An antibody Fv against acyl carrier protein

The site on this acyl carrier protein from Eubacterium posed a mixed chemical problem. A helix exposed the nonpolar side chains of leucine, methionine, isoleucine and alanine, with a lysine at one end and a cluster of acids at the other. Burying nonpolar surface is generally favorable, but stripping water from nearby charges costs energy unless they find new partners.

Target sequence: MRNDIVEILCDINPLLDPDDEDMSIAEFLESKQLMELIARLEDHFDIDIPYDDRNEDNFYSVDTIIELLERLQ

Starting binder: VH: EVQLVQSGAEVKKPGSSVKVSCKASGYTFTKYIISWVRQAPGQGLEWMGEISPRSGRTYYAQKFQGRVTITADESTSTAYMELSSLRSEDTAVYYCARSQRYYPEYDYWGQGTLVTVSS VL: NFMLTQPHSVSESPGKTVTISCTRSSGKISSDYVQWYQQRPGSAPTTVIYRDSERPSGVPDRFSGSIDSSSNSASLTISGLKTEDEADYYCQSYEFSDPPTVFGGGTKLTVL

Folding the sequences together gives this model.
């Protein structure tokens, strides 16, 4: 799971450091890039990410994204 | 070829309910969102709500919360919109539209269903 | 939440160029993709522009979309106007984390 998320993130934005816990992924990515991230996560993991879950707390780090995906599975 | 085919026109009395169907074909039904958009005579487009057929999750515009119910049946590739407590201002053409899962780009629309609410 | 404001109507002669504006009330127009739909009388809407400036297959290249960050607006431009372009045009956008989708109020294009 982690490696797949990191690959997706780095493909969307090569400047993103997935190990930087001081950087919010949701704040670093442009809105269009966040939409692409949602698209790829939903397709790869065969899940729906509801609008209420599309927030900075859930998209702060790779770890919070993993927690979100595990809850939605 | 992607198609969305809706049920026929309806004439309803105030206080009743209407249920419009939208049968999808030509694509994998669970891969896309179905949204419902209405248009009163001479007016613009008004988003009502959506469903993900994969999960059954729905989301409704605040204006319609409590009156609208959107459902989907995977086995028949059909979405439904039910609007209750009808009023004359609910007279409109009701469209289903297919959207991308991640951003609402409506690439295919049903033909529309006229619902007339009259006493 | 935001609104998309369009002119109520525009008109121009065949062969000329028209631009229909779509102004976003809050947040940046550039943050989220803008779509444009054409609706002829008695018909369902059809996409003429998606993702700010992309044309679906079958839409003539005289239809173009653009974003102007300084006025916080999107524009649909139709060059070489034909009488068949007479229709209602709607812009549409969204927010990443907060539905619903937002439609502009629509613009009636008359080709005189």
């Amino acid at each position: 799971m982690r490696n797949d998320i990191v690959e997706i993130l780095c493909d969307i934005n090569p400047l993103l450091d997935p190990d930087d816990e001081d950087m919010s992924i949701a704040e670093f990515l442009e809105s269009k890039q966040l939409m692409e991230l949602i698209a790829r996560l939903e397709d790869h993991f065969d899940i729906d990410i509801p609008y209420d879950d599309r927030n900075e707390d859930n998209f702060y780090s790779v770890d919070t994204i993993i927690e979100l995906l595990e809850r939605l599975q | 070829e992607v198609q969305l085919v809706q049920s026929g026109a309806e004439v309803k009395k105030p206080g009743s309910s209407v249920k419009v169907s939208c049968k999808a074909s030509g694509y994998t039904f669970t891969k896309y969102i179905i949204s419902w958009v209405r248009q009163a005579p001479g007016q613009g487009l008004e988003w009502m709500g959506e469903i993900s057929p994969r999960s059954g999750r729905t989301y409704y515009a605040q204006k319609f919360q409590g009156r609208v119910t959107i459902t989907a049946d995977e086995s028949t590739s059909t979405a439904y919109m039910e609007l209750s407590s009808l009023r004359s201002e609910d007279t409109a053409v009701y469209y289903c539209a297919r959207s991308q899962r991640y951003y609402p780009e409506y690439d295919y629309w049903g033909q529309g269903t006229l619902v007339t609410v009259s006493s | 939440n935001f609104m998309l404001t369009q002119p109520h109507s525009v008109s121009e002669s065949p062969g000329k160029t028209v631009t229909i504006s779509c102004t976003r009330s809050s947040g940046k127009i550039s943050s989220d993709y803008v779509q444009w739909y054409q609706q002829r009388p008695g018909s369902a809407p059809t996409t003429v522009i998606y993702r700010d400036s992309e044309r679906p297959s079958g839409v003539p290249d005289r239809f173009s979309g653009s974003i102007d960050s300084s006025s916080n607006s999107a524009s649909l431009t139709i060059s070489g106007l034909k009488t068949e372009d007479e229709a209602d045009y709607y812009c549409q956008s969204y927010e990443f984390s907060d539905p619903p989708t937002v439609f502009g109020g629509g613009t009636k294009l008359t080709v005189l």

Binder residues are marked HC (heavy chain) or LC (light chain), and all others belong to the target. Numbering is sequential along each chain and follows no antibody scheme. All structures and outcomes here were predicted by computation, and none was tested by experiment.

Round 1. HC arginine 101 was changed to proline, and LC serine 97 to aspartate. The arginine had formed salt bridges with Glu42 and Asp48, while the serine had grazed Tyr51 and target Arg54. Predicted binding was judged better than that of the starting design, and both mutations were kept. HC Pro101 made no steady contact, but LC Asp97 lay against target Arg54, which also gained a hydrogen bond from the LC Phe96 backbone. A better fit there may have outweighed the lost salt bridges, though neither mutation could be credited alone.

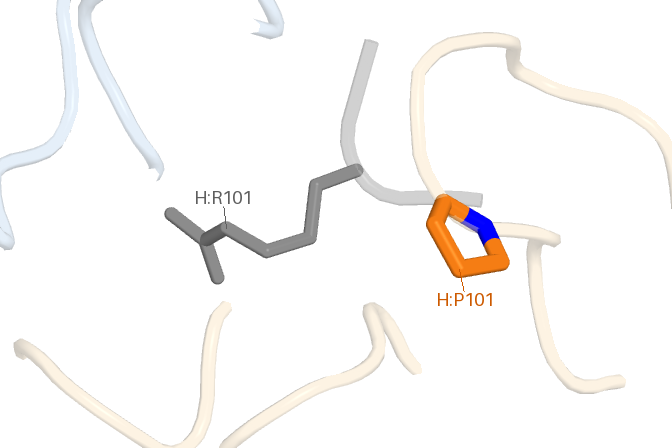
HC arginine 101 to proline, with the old binder laid onto the new pose, the old side chain gray and the new orange; target residues, blue in other close-ups, are too distant to be drawn. These views use one predicted model apiece and draw its polar contacts as dashes; the text goes by what most predictions agree on, which may be fewer bonds.

Round 2. LC tyrosine 33 was changed to asparagine, and LC proline 99 to glutamine. They had rested against Lys32 and Tyr51, respectively. Modelled binding was impaired relative to the best design so far, and the pair was dropped. LC Asn33 still reached Lys32, but LC Gln99 had no lasting contact. Less cover for Tyr51, or the missing ring beside Lys32, could have been responsible.

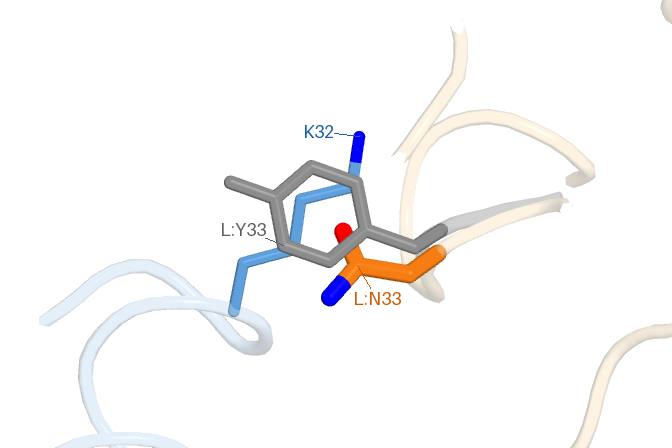
LC tyrosine 33 to asparagine, beside target Lys32.

Round 3. HC tyrosine 102 was changed to glutamine, and LC aspartate 52 to tyrosine. The old tyrosine had touched Ala39, and the aspartate had formed a salt bridge with Lys32. The prediction flagged this variant as probably far looser than the best design so far, and it was discarded. It could not be placed reliably on the target, so no contacts were available to explain the loss.

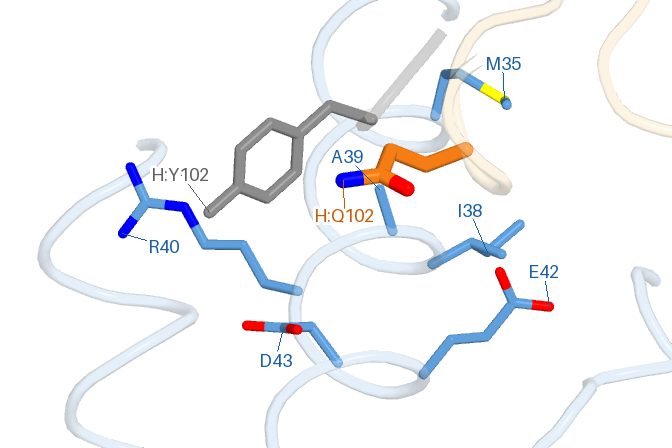
HC tyrosine 102 to glutamine, laid onto the earlier design's pose, near target Met35, Ile38, Ala39, Glu42 and Asp43.

Round 4. HC serine 52 was changed to aspartate, and LC proline 99 to arginine. The serine had hydrogen-bonded to Asp48, and the proline had lain against Tyr51. The result was expected to be a much poorer binder than the best design so far and was not kept. Its pose was also uncertain. An acid facing Asp48 plausibly caused repulsion, and a long arginine may have fitted badly beside Tyr51.

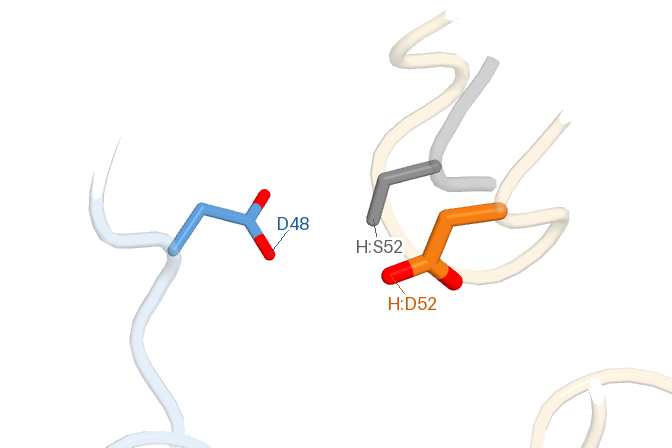
HC serine 52 to aspartate, beside target Asp48.

Round 5. HC serine 52 was changed to histidine, and LC aspartate 52 to glutamine. Their partners had been Asp48, through a hydrogen bond, and Lys32, through a salt bridge. The predicted outcome was a gain of affinity, and this became the best design so far. HC His52 kept the hydrogen bond and, along with HC Ser55, packed against Asp48. LC Gln52 hardly reached Lys32, HC Arg54 lost its salt bridge to Asp48, and LC Phe96 left Ile38. Closer polar packing around Asp48 may have paid for these losses, although the two mutations were not separated.

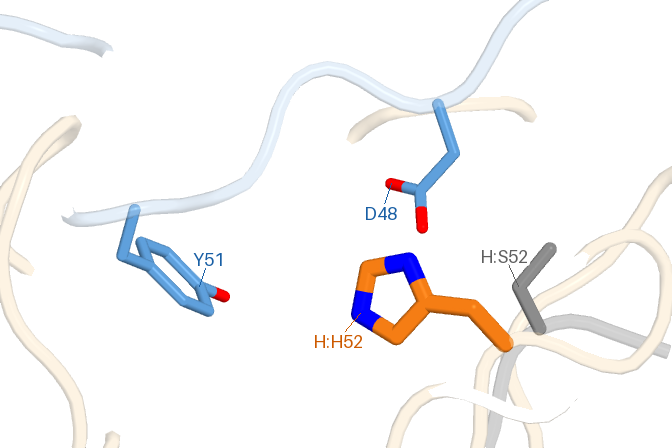
HC serine 52 to histidine, with target Asp48 and Tyr51.

Round 6. HC tyrosine 102 to valine was the only mutation. The tyrosine had by then contacted Ala39, Glu42 and Asp43, with a hydrogen bond to Asp43. The variant was predicted to bind better and replaced the best design so far. HC Val102 settled against Met35, Ile38 and Ala39. LC Tyr33 gained contact with Met35, LC Phe96 with Ile38 and HC Glu50 with Tyr51, while a backbone hydrogen bond between LC Ser31 and Lys32 disappeared. A compact nonpolar side chain on the helix's hydrophobic face apparently served better than a large ring reaching toward the acids.

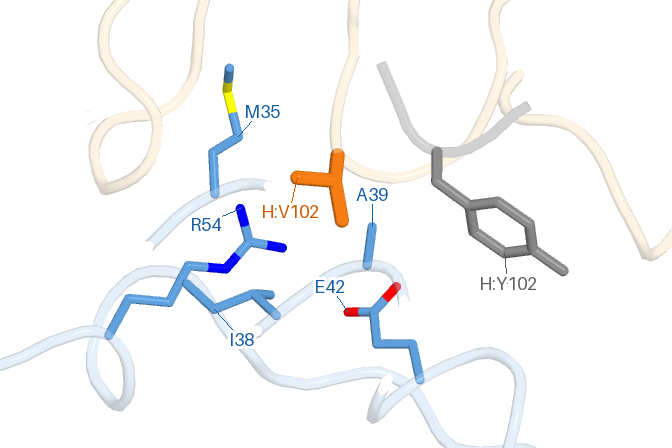
HC tyrosine 102 to valine, with the old binder laid onto the new pose, near target Met35, Ile38, Ala39 and Glu42.

Round 7. HC arginine 54 was changed to glycine, and LC serine 30 to arginine. HC Arg54 had formed a salt bridge with Asp46 and a hydrogen bond to the Ile47 backbone, and the serine's backbone had bonded to Lys32. Against the best design so far, computed binding was judged worse, and neither mutation was kept. HC Gly54 held no steady contact, LC Arg30 only brushed target Ser31, and LC Tyr33 came away from Lys32. Losing polar anchors at both ends of the site was a likely cause.

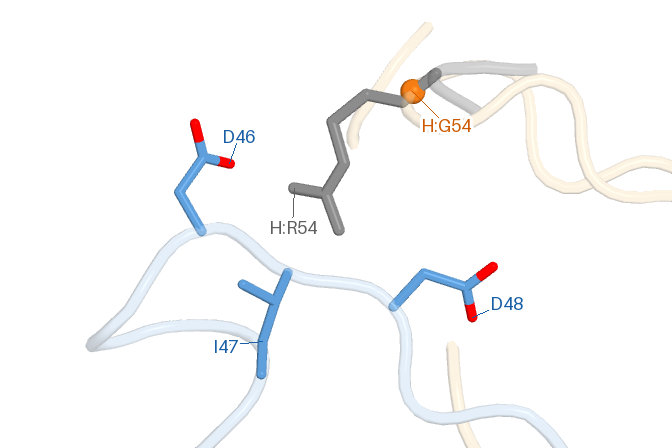
HC arginine 54 to glycine, with target Asp46, Ile47 and Asp48.

Round 8. LC serine 30 was changed to threonine, and LC aspartate 32 to glutamine. The serine's backbone had hydrogen-bonded to Lys32, and the aspartate to target Ser31. Predicted binding was impaired, so the best design so far stood. LC Gln32 still bonded to target Ser31, including its backbone, and HC Val102 reached Glu42. However, LC Thr30 lost the bond to Lys32 and LC Tyr33 left Met35, which may have cost more than the new contacts returned.

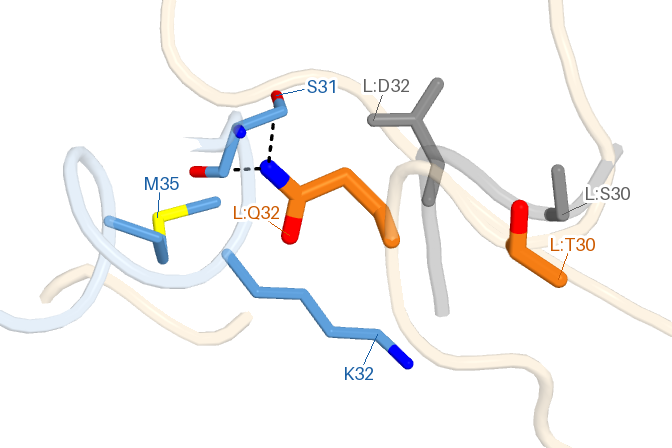
LC aspartate 32 to glutamine and LC serine 30 to threonine, with target Ser31, Lys32 and Met35.

Round 9. HC histidine 52 was changed to leucine, and HC tyrosine 103 to histidine. In the best design so far, HC His52 only skimmed Asp48, while the tyrosine covered Met35 and Ala39. The variant was flagged as probably far looser in the model and was set aside. HC Leu52 stayed marginal, and HC His103 kept only Met35. LC Ser31 regained its backbone bond, but packing was lost elsewhere at Tyr51, Asp46 and Met35. A smaller, more polar ring may have covered the helix poorly, and leucine offered Asp48 no polar partner.

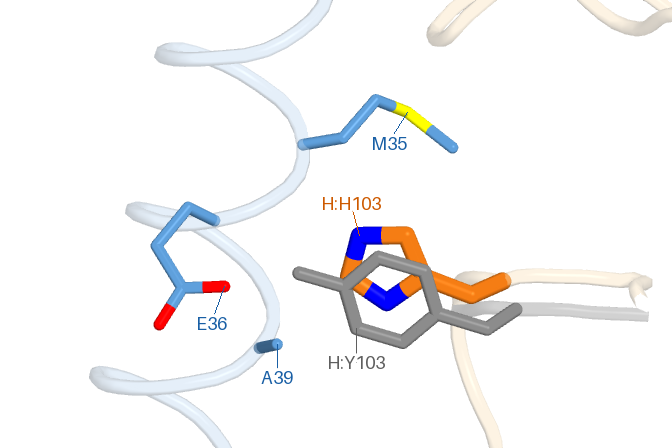
HC tyrosine 103 to histidine, with target Met35, Glu36 and Ala39.

Round 10. HC tyrosine 59 was changed to phenylalanine, and LC phenylalanine 96 to leucine. HC Tyr59 had leaned on Tyr51, and LC Phe96 had nestled among Leu34, Met35, Ile38 and target Arg54. The prediction was a much poorer binder than the best design so far, and the pair was rejected. Both new residues kept the same partners, so the contacts did not explain the result. Leucine may have filled the space less fully, or the tyrosine hydroxyl may have mattered.

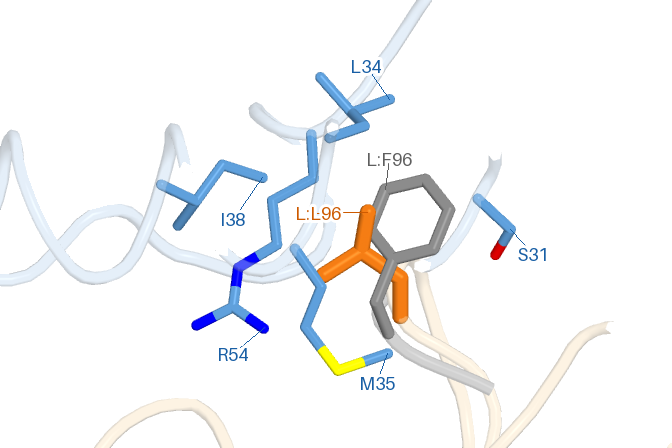
LC phenylalanine 96 to leucine, among target Leu34, Met35, Ile38 and Arg54.

Round 11. LC aspartate 32 was changed to glutamine, and LC aspartate 97 back to serine. The first had hydrogen-bonded to target Ser31, and the second now lay just within reach of Tyr51 and target Arg54. A loss of affinity was predicted, leaving the best design so far unchanged. LC Ser97 contacted target Arg54 and HC Val102 reached Glu42, but LC Gln32 made only glancing contacts. As in round 8, LC Tyr33 left Met35, suggesting that glutamine disturbed its neighbor, though the serine could also have caused the loss.

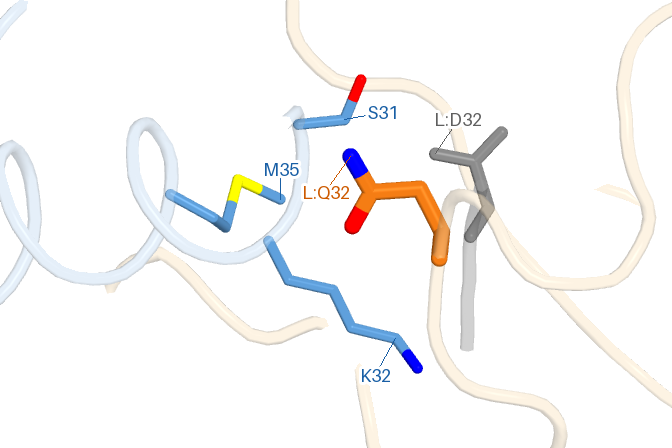
LC aspartate 32 to glutamine, with target Ser31, Lys32 and Met35.

Round 12. LC tyrosine 33 was changed to phenylalanine, and LC aspartate 97 to asparagine. The tyrosine had covered Lys32 and Met35, and the aspartate had grazed Tyr51 and target Arg54. The variant was expected to bind about as well as the best design so far and was not adopted. LC Phe33 kept both contacts, and LC Asn97 lay against target Arg54. Neither the hydroxyl nor the negative charge seemed essential when shape was conserved.

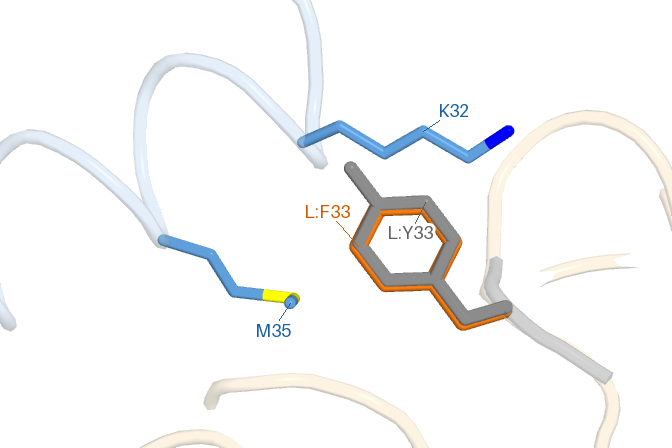
LC tyrosine 33 to phenylalanine, with target Lys32 and Met35.

Round 13. HC arginine 54 was changed to glycine, and LC aspartate 97 to leucine. The arginine had held Asp46 and the Ile47 backbone, while the aspartate had lightly touched Tyr51 and target Arg54. Modelled binding was judged far worse than that of the best design so far, and both mutations were dropped. Glycine lost the arginine's contacts, and LC Leu97 only brushed target Arg54 and Asn55. HC Tyr103 gained a hydrogen bond to the Glu36 backbone, but LC Phe96 lost its own to target Arg54. Weakening two anchors together probably explained the large drop.

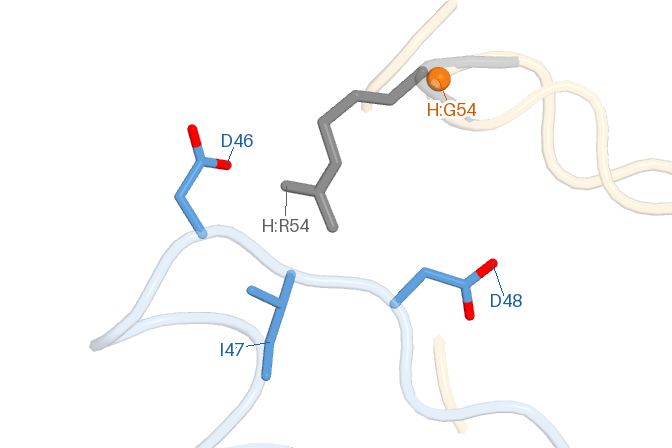
HC arginine 54 to glycine, near target Asp46, Ile47 and Asp48.

Round 14. HC histidine 52 was changed to lysine, and HC proline 101 to threonine. They had made only slight contact with Asp48 and Glu42, respectively. Computed binding was impaired, and the best design so far was retained. HC Lys52 formed salt bridges with both acids, HC Thr101 hydrogen-bonded to Glu42, and HC Tyr103 to Glu36. The lysine also came close to the like charge of target Arg54. That repulsion, the cost of dehydrating charges, or the loss of proline's rigidity may have outweighed the new bonds.

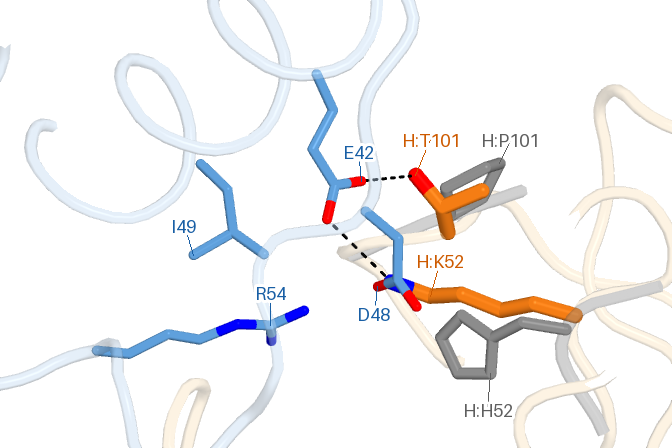
HC histidine 52 to lysine and HC proline 101 to threonine, with target Glu42, Asp48, Ile49 and Arg54.

Round 15. HC tyrosine 103 was changed to phenylalanine, and LC aspartate 32 to proline. The tyrosine had covered Met35 and Ala39, and the aspartate had bonded to target Ser31. Predicted binding was probably indistinguishable from that of the best design so far, which stayed in place. Both new residues packed against Met35. Nonpolar contact from the proline may have offset the lost hydrogen bond and Ala39 contact.

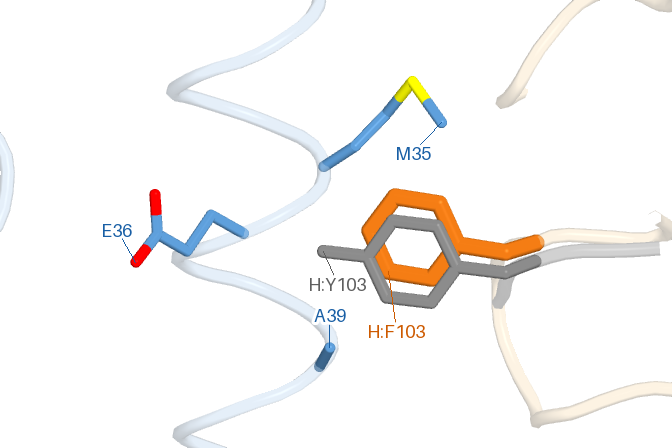
HC tyrosine 103 to phenylalanine, with target Met35, Glu36 and Ala39.

Round 16. LC aspartate 97, at the fringe of Tyr51 and target Arg54, was changed to proline. This was modelled as a poorer binder than the best design so far and was not kept. LC Pro97 rested on target Arg54, but the backbone hydrogen bond from neighboring LC Phe96 was lost. Proline's restricted geometry may have pulled that backbone out of line.

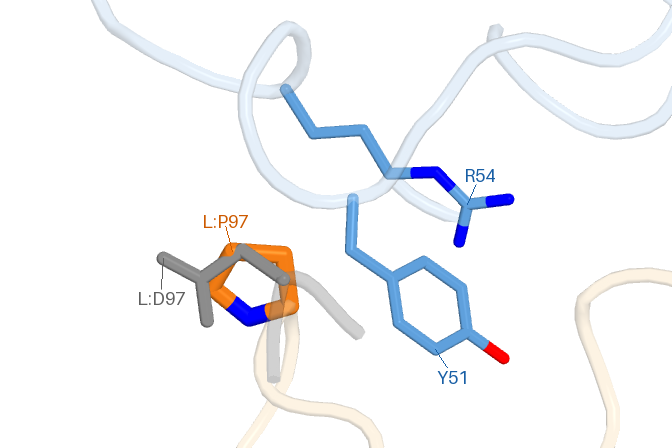
LC aspartate 97 to proline, with target Tyr51 and Arg54.

Round 17. LC aspartate 97, with its light contacts to Tyr51 and target Arg54, was changed to serine, this time alone. The predicted outcome was a loss of affinity against the best design so far, so aspartate stayed. LC Ser97 packed against target Arg54, and the contacts did not explain the loss. Since asparagine had been tolerated, the shape and polarity it shares with aspartate may have mattered more than charge. This reversion could also have accounted for the result of round 11.

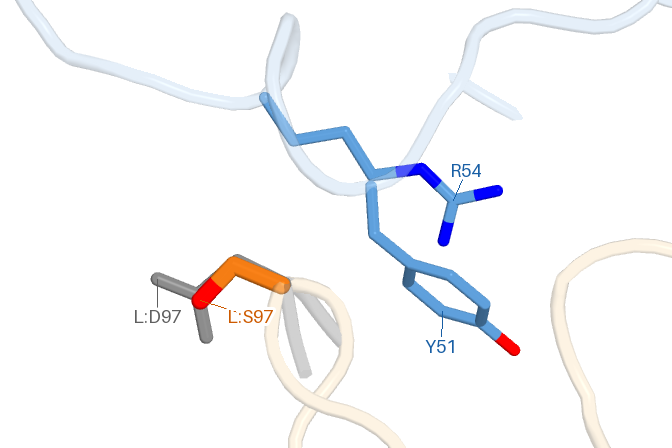
LC aspartate 97 to serine, with target Tyr51 and Arg54.

The best design overall came from round 6 and carried HC His52, HC Pro101, HC Val102, LC Gln52 and LC Asp97. It was predicted to bind far better than the starting design, and its interface was modelled with confidence.

Final binder: VH: EVQLVQSGAEVKKPGSSVKVSCKASGYTFTKYIISWVRQAPGQGLEWMGEIHPRSGRTYYAQKFQGRVTITADESTSTAYMELSSLRSEDTAVYYCARSQPVYPEYDYWGQGTLVTVSS VL: NFMLTQPHSVSESPGKTVTISCTRSSGKISSDYVQWYQQRPGSAPTTVIYRQSERPSGVPDRFSGSIDSSSNSASLTISGLKTEDEADYYCQSYEFDDPPTVFGGGTKLTVL

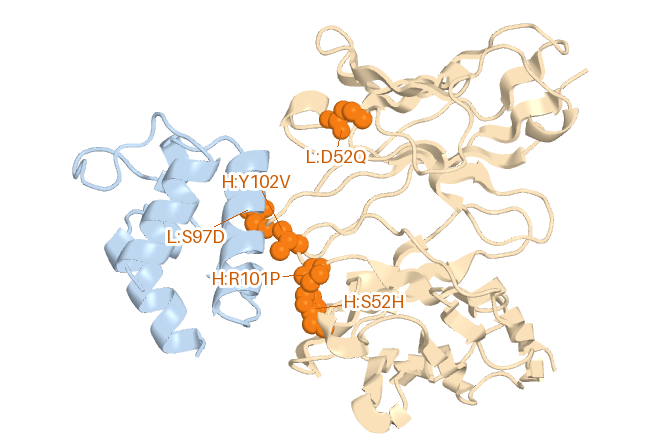
The whole final complex, with the target pale blue, the binder pale orange and the side chains that differ from the start as orange spheres.

The predictions favored nonpolar cover over Leu34, Met35, Ile38 and Ala39. That meant a compact valine at HC 102, the only gain traced to a single mutation, with aromatic rings at HC 103, LC 33, LC 94 and LC 96. Phenylalanine appeared acceptable at HC 103 and LC 33, while LC Tyr94 was never varied. HC Glu50, HC Tyr59 and LC Pro99 surrounded Tyr51.

Around that core, the favored design had HC Arg54 paired with Asp46, histidine at HC 52 near Asp48, and the unvaried HC Ser55 and HC Arg57 bonded to that acid. Backbone hydrogen bonds ran from LC Ser30 to Lys32 and from LC Phe96 to target Arg54. At LC 97 the predictions preferred aspartate, or perhaps asparagine, to serine or proline.

On the weaker evidence of paired mutations, they disfavored removing HC Arg54, replacing LC Ser30, LC Phe96 or LC Pro99, and placing aspartate, leucine or lysine at HC 52. Smaller polar residues in place of the rings over the helix also fared poorly. Salt bridges alone were an unreliable guide, since predicted binding improved in variants that gave some up and fell in one that added them.